Q: The target is the archaeal 30S ribosomal protein S24e: MSLVDSKLVENKLVGRREVIAKISFTKPITRDEAKQLIAAHLNVDPARVVVRKIVYRTGSRLVDVYANVYNRVEDVKVFEPLYILVRNKLAERPKK

The starting nanobody, numbered sequentially, is: EVQLVESGGGLVQAGGSLRLSCVASGITVSLHNLAWYRQPPGNERDWVATIYNGVPDYADSVKGRFTVSRDNAKNTLYLQMNSLEPEDTATYYCWDMDDDIWGQGTLVTVSS

Here is the predicted structure of the unmutated complex.
């Protein structure tokens, strides 16, 4: 898999970059694989990267990965909603 | 709570067919990216098939023999396996790629 393109918008109010990465793949990618690839591309600690959403493109082996890259790791749990933290394995699922 | 339950595994002779089911609860199958993986005895889990936004894709080793589909009314993902070979012997798992939730698996044994 490889990162083909990316767009970044800085959110100075929250201290994060909001990223849309276009990634090509040969087999399904995990959230962690997407996180690691984005972190490597931006030369940042993977702990600063939160994958929000992976959107698969019909008829291609391409995904658009929506991610937030925080300036500070401690801000991740402050600003990310619980369901995103759970999907990124940073919190446990709520029990019924 | 998100739960995936596979069924339909069993013993089948080479050249035979099986259909596996993955019944989902806590998600709507039509709204999620789902996959089939398999784990042969003594080996790692390996990709079999995915369905992305309703579009199927397959590993080369199963293309033309296996078909992934879904029944939205039953909230179920299927894997139709035809022309089975002994190397298809594995525990087959359903995976919700969005929530990173796996089912318990269903064993398929293909005898020669």
């Amino acid at each position: 898999m490889s990162l083909v393109d990316s767009k970044l918008v800085e959110n100075k109010l929250v201290g994060r970059r909001e990223v849309i990465a276009k990634i090509s793949f040969t087999k399904p990618i995990t959230r962690d694989e997407a996180k690691q690839l984005i972190a490597a591309h931006l030369n940042v600690d993977p702990a600063r990267v939160v994958v929000r959403k992976i959107v698969y493109r019909t008829g291609s082996r391409l995904v658009d990965v929506y991610a937030n890259v925080y300036n500070r790791v401690e801000d991740v749990k402050v600003f990310e909603p619980l369901y995103i933290l759970v999907r990124n394995k940073l919190a446990e699922r709520p029990k019924k | 709570e998100v739960q995936l339950v596979e069924s339909g595994g069993g013993l089948v002779q080479a050249g035979g067919s099986l259909r596996l089911s993955c019944v989902a609860s806590g998600i709507t199958v039509s709204l999620h990216n789902l996959a089939w993986y398999r784990q042969p005895p003594g080996n790692e889990r390996d990709w079999v098939a995915t369905i992305y936004n309703g579009v199927p894709d397959y590993a080369d080793s199963v293309k033309g023999r296996f078909t992934v589909s879904r029944d939205n009314a039953k909230n179920t993902l299927y894997l139709q396996m035809n022309s089975l070979e002994p190397e298809d012997t594995a525990t087959y798992y359903c995976w919700d790629m969005d929530d990173d939730i796996w089912g318990q698996g269903t064993l398929v044994t293909v005898s020669s």

A: All structures and binding effects here are predictions, not measurements.

Q: The first mutant makes Y52A and Y58N in the binder's CDR2. Y52 rests on target Y56, and Y58 grazes target R61. Gain, loss or neutral?

A: A predicted gain, making this the template. A52 still meets target Y56, and N58 forms a backbone hydrogen bond with target R61. Smaller side chains may fit better, though either change could be responsible.

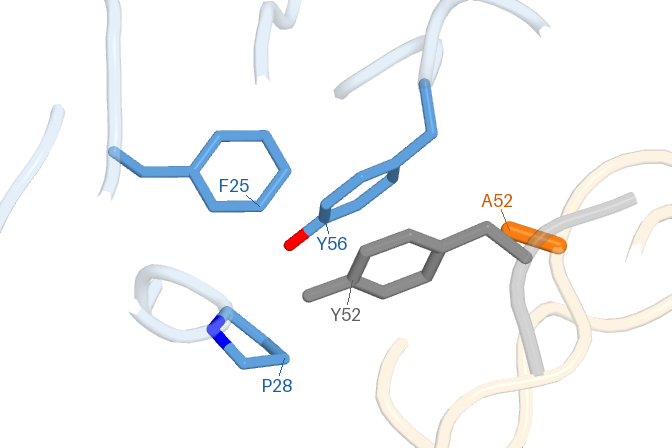
Y52A near target F25, P28 and Y56, with the old side chain gray, the new orange and target residues blue. Dashes in these pictures mark polar contacts in a single prediction; a bond that most other predictions lack is treated as absent in the text.

Q: In CDR3, D98 has a backbone hydrogen bond with target R87, and D100 a salt bridge with target K89. Is binding preserved with D98A and D100L?

A: No, it's predicted to fall sharply, with no reliable pose. Removing two acids beside basic target residues probably costs electrostatic attraction.

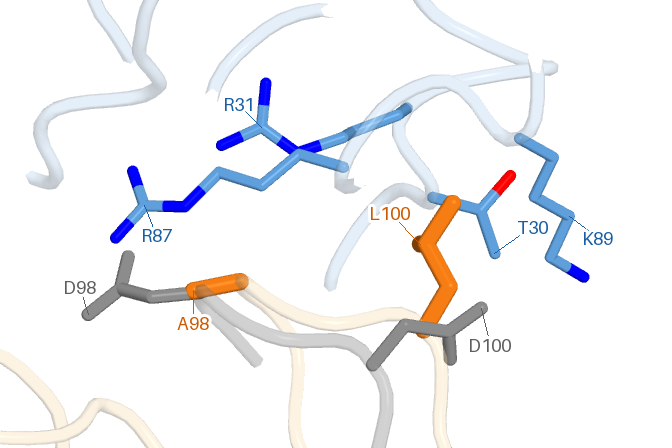
D98A and D100L near target T30, R31, R87 and K89.

Q: Any penalty from T50D with D99V? T50 in CDR2 brushes target P28, while D99 salt-bridges target R87 and has a backbone hydrogen bond with target R93.

A: Yes, a large predicted one, and the pose becomes uncertain. Placing charge against a nonpolar proline ring could hurt, as could losing the salt bridge.

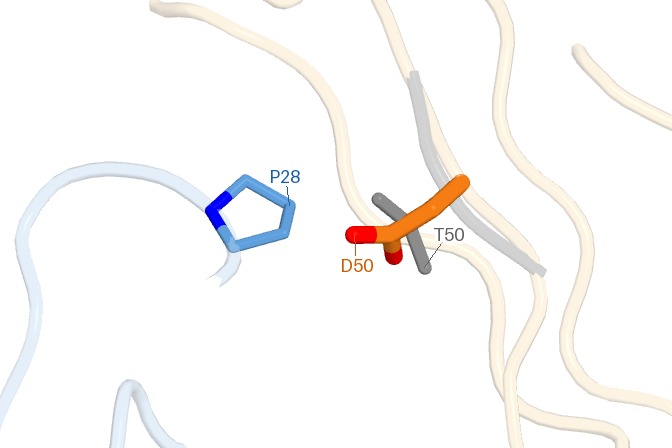
T50D, laid onto the template's pose, near target P28.

Q: How would you label D98P, at the position bonded to target R87?

A: Neutral, as modelled, so the template stays. P98 makes a backbone hydrogen bond with target R31 instead, suggesting this acid is dispensable.

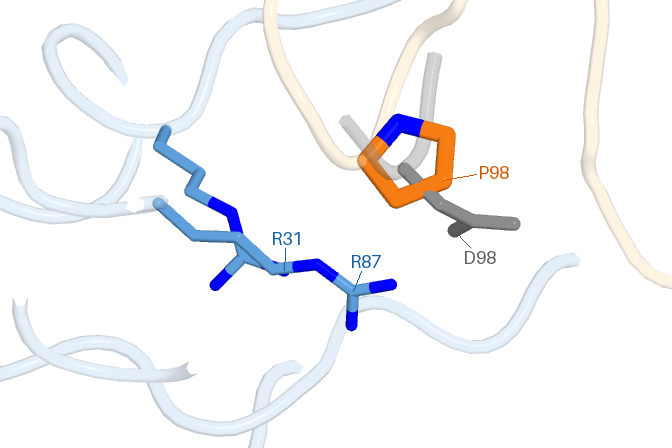
D98P near target R31 and R87.

Q: A52 sits against target Y56. Does A52L preserve binding?

A: No, predicted binding is reduced. Leucine still touches target Y56, but binder D99 and I101 lose hold of target R93. The added bulk may nudge the binder out of position.

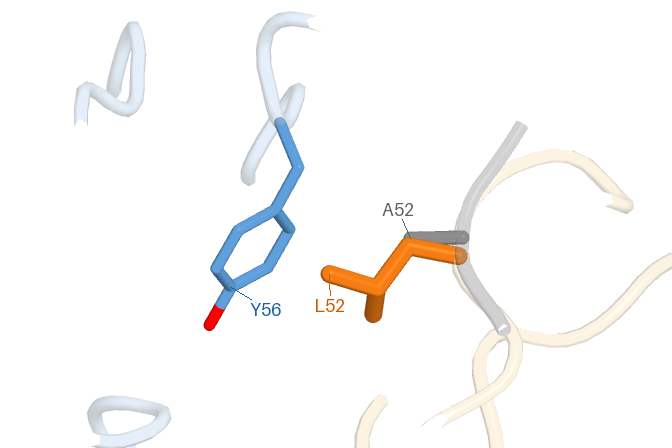
A52L near target Y56.

Q: Do D57S and D100G carry a penalty? D57 in CDR2 salt-bridges target R61, and D100 does likewise with target K89.

A: A heavy one is predicted, and no dependable pose emerges. Both salt-bridging groups are gone, which probably weakens two separate anchors.

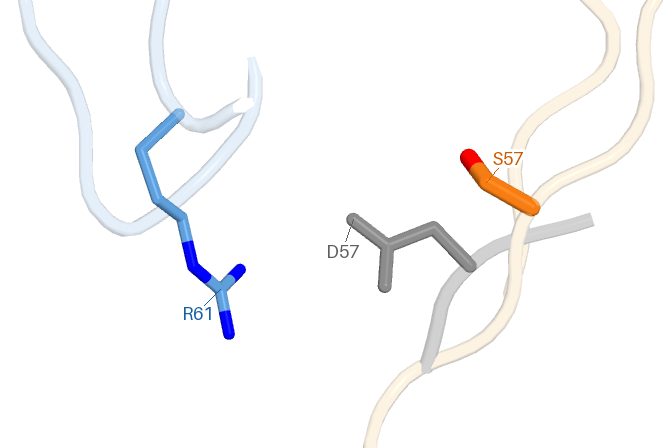
D57S near target R61.

Q: Gain, loss or neutral for T28D, N53D and D57N? Binder T28 in CDR1 has no lasting contact, N53 hydrogen-bonds to target Y56's backbone, and D57 pairs with target R61.

A: A predicted loss. D28 stays free, D53 only skims target I54 to Y56, and N57 grazes target R57, G59 and R61. The missing hydrogen bond and salt bridge are both plausible causes.

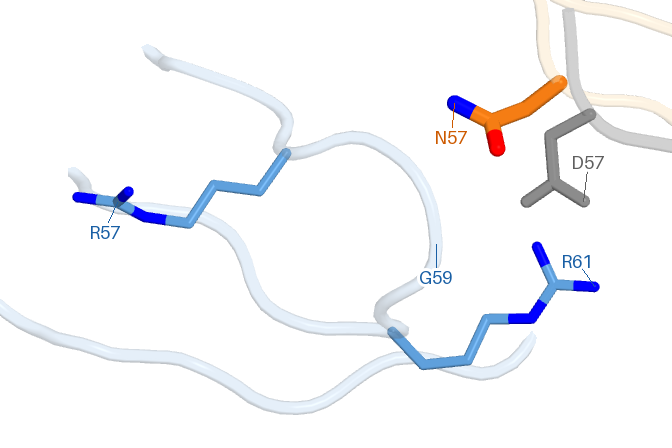
D57N near target R57, G59 and R61.

Q: Is binding preserved with T50I and N53E, replacing the light touch on target P28 and the bond to target Y56?

A: Yes, essentially preserved in the prediction, and the template stands. I50 lies against target P28 and Y56, and E53 against target V55. Better packing may offset the lost hydrogen bond.

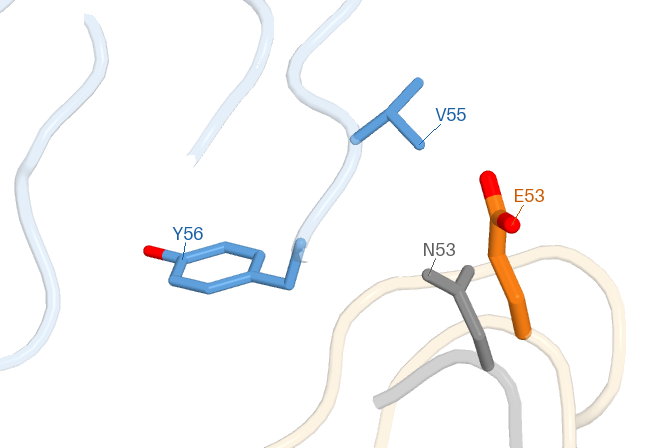
N53E near target V55 and Y56.

Q: Any penalty from T50F, where threonine scarcely reaches target P28?

A: None; it's a predicted bonus, and this becomes the template. F50 contacts target F25, P28 and Y56, so its ring probably fills a hydrophobic patch that threonine leaves open. Binder D98 also gains a salt bridge with target R31.

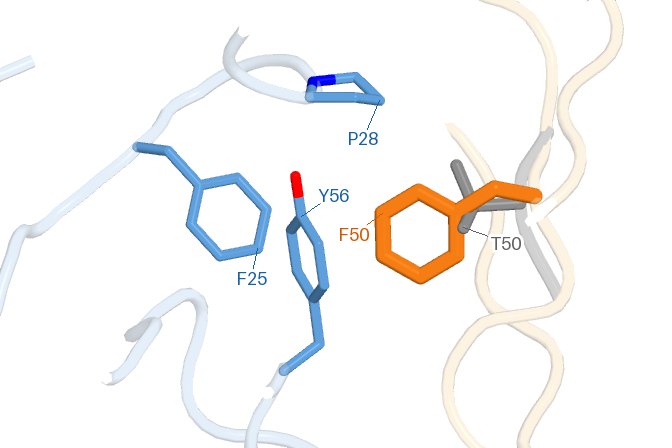
T50F near target F25, P28 and Y56.

Q: How do N53F, N58Q and D100Q rate together? N53 contacts target V55 and Y56, N58 bonds with target R61, and D100 pairs with target K89.

A: As a large predicted loss. The pose shifts: F53 lies along target Y56 to T58, Q58 loses steady contact, and Q100 bonds to the backbone of target I29 and R31. Binder F50 leaves target F25 and Y56, which the new contacts apparently cannot make up for.

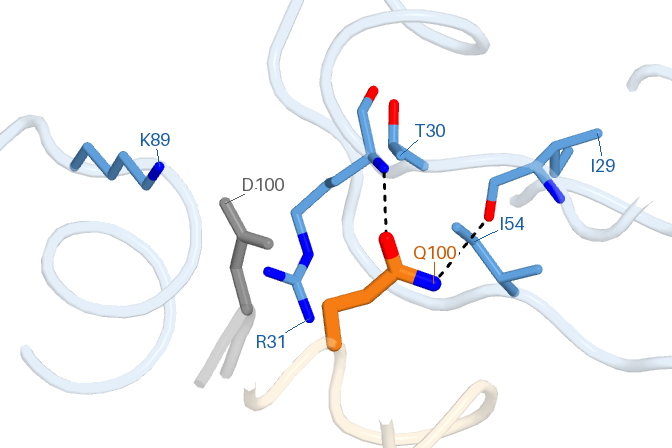
D100Q near target I29, T30, R31, I54 and K89.

Q: Binder S30 in CDR1 has no stable contact, and D57 pairs with target R61. Is binding preserved with S30E and D57I?

A: No, it's predicted to weaken. E30 finds no partner, and I57 merely brushes target Y56. The lost salt bridge is the likelier cause.

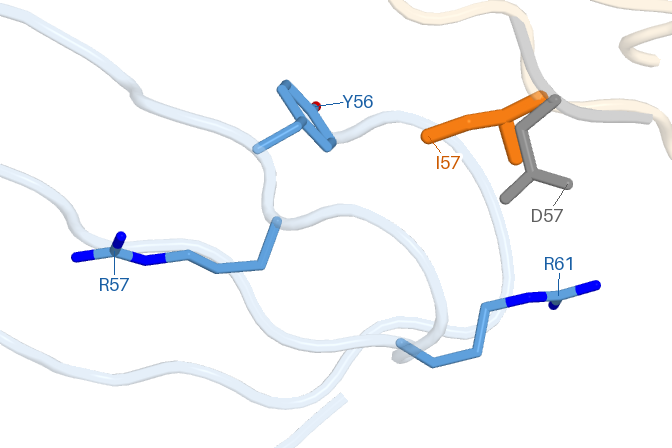
D57I near target Y56, R57 and R61.

Q: Any penalty from T28D, N53D and N58Y? Binder T28 is free, N53 contacts target V55 and Y56, and N58 bonds with target R61.

A: None predicted, and no bonus either, so the template stays. D28 remains free, while D53 and Y58 keep the backbone hydrogen bonds. That points to D57N in the earlier loss involving T28D and N53D, although the templates differ.

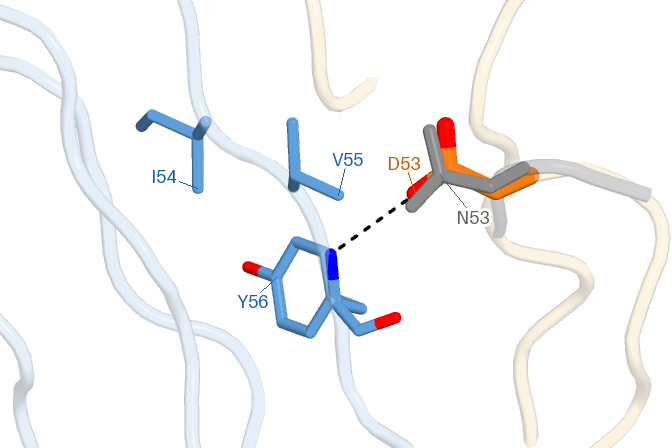
N53D near target I54, V55 and Y56.

Q: What's the label for A52V with D57S? A52 touches target Y56, and D57 salt-bridges target R61.

A: A severe predicted loss, with no trustworthy pose. Branched valine may crowd the tyrosine, while serine lacks the charge to pair with arginine.

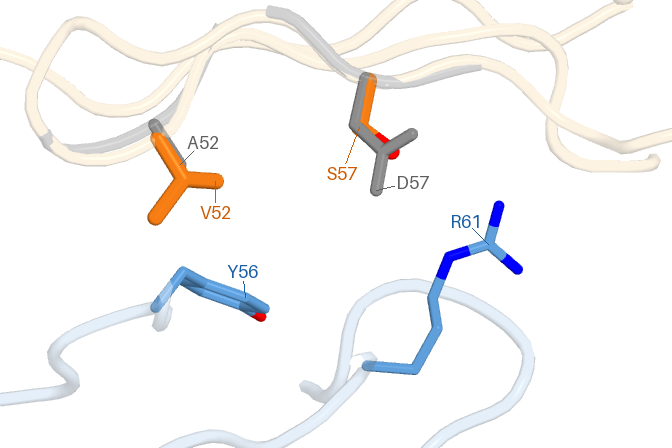
A52V and D57S, laid onto the template's pose, near target Y56 and R61.

Q: D98 now has a salt bridge and a backbone hydrogen bond with target R31, and rests on target R87. Does binding hold with D98Y?

A: No, predicted binding drops. Y98 touches and hydrogen-bonds to target R87 but gives up target R31. Since proline is tolerated on the previous template, bulk may matter more than lost charge.

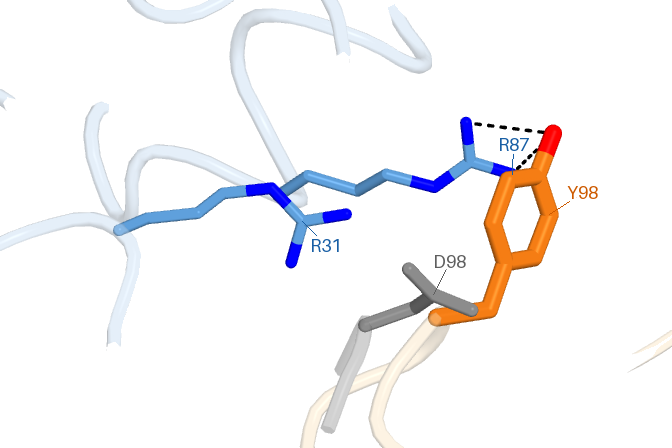
D98Y near target R31 and R87.

Q: M97 in CDR3 lies against target P28 and Y56. Any penalty from M97L?

A: Yes, a predicted penalty. L97 keeps only target P28, and binder N53 loses target V55 and Y56. The shorter, branched side chain may span this patch less easily.

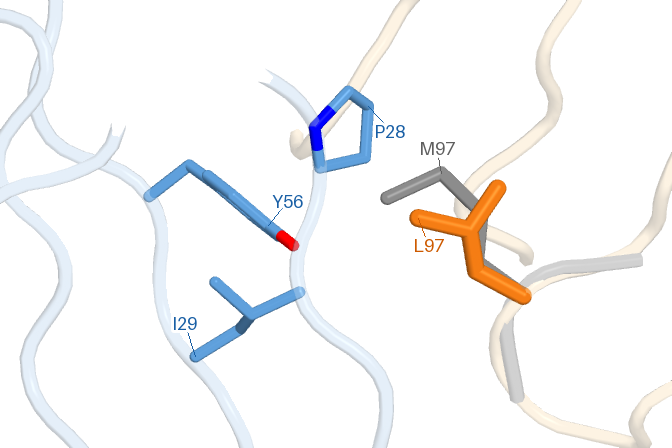
M97L near target P28, I29 and Y56.

Q: Gain, loss or neutral for D100Y, at the salt bridge with target K89?

A: A large predicted loss. Y100 touches target T30, R31 and K89 and bonds to the backbone of target R31 and D32. Those contacts apparently cannot replace a negative charge on this basic surface.

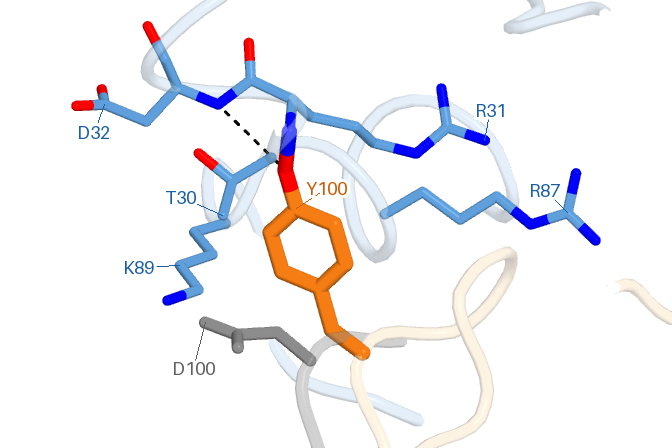
D100Y near target T30, R31, D32, R87 and K89.

Q: Is binding preserved with M97L, D99E and D100E? M97 contacts target P28 and Y56, D99 salt-bridges target R87 and R93, and D100 pairs with target K89.

A: Preserved and improved, by prediction, making this the template. L97 reaches both target P28 and Y56, and E99 keeps target R87. E100 moves onto target T30 and R31, forming a salt bridge and a backbone hydrogen bond with the arginine. Because M97L alone is unfavorable, the longer acids probably help, though neither is tested separately.

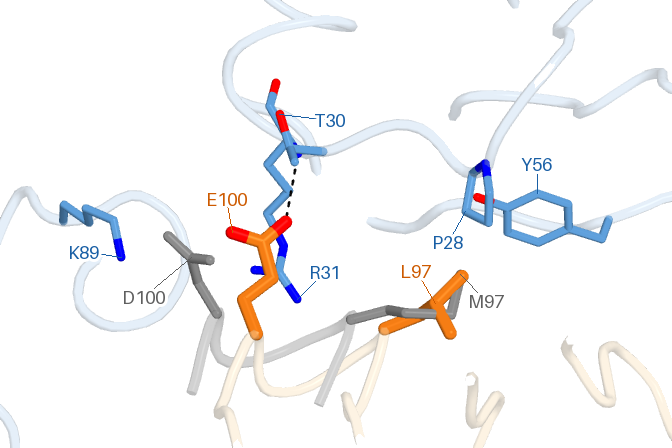
M97L and D100E near target P28, T30, R31, Y56 and K89.

Q: Which design is best overall?

A: That last mutant, carrying T50F, Y52A, Y58N, M97L, D99E and D100E. It is predicted to bind far better than the start, with moderate confidence in the interface.

Its sequence is: EVQLVESGGGLVQAGGSLRLSCVASGITVSLHNLAWYRQPPGNERDWVAFIANGVPDNADSVKGRFTVSRDNAKNTLYLQMNSLEPEDTATYYCWDLDEEIWGQGTLVTVSS

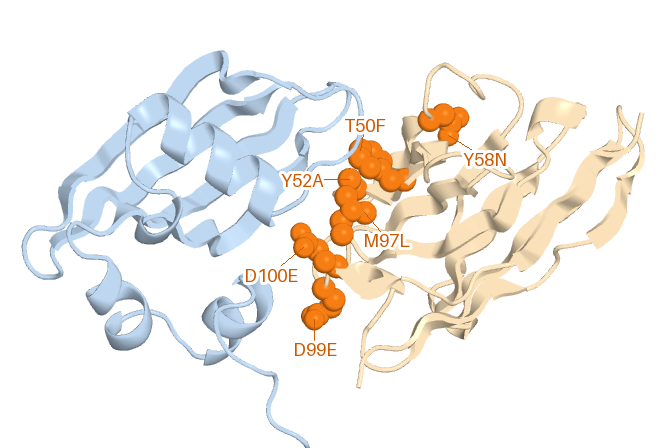
The final complex, with the target pale blue, the binder pale orange and side chains differing from the start as orange spheres.

Q: What does this target want from a binder?

A: The predictions favor a hydrophobic center flanked by acids. The center covers target F25, P28 and Y56 with an aromatic ring at binder position 50, a small residue at 52 and a nonpolar one at 97, where leucine is favored only alongside the glutamates. Framework W47 adds packing on target T26 to P28 and R61.

On one flank, binder D57 and D60 pair with target R61. On the other, binder E99 and E100 pair with target R87 and R31. Binder positions 53 and 58 allow some variation, and the CDR1 changes add no contacts.

The predictions disfavor bulk at binder positions 52 and 98, and every mutant lacking an acid at 57, 99 or 100 fares worse, though only position 100 shows this through a single change.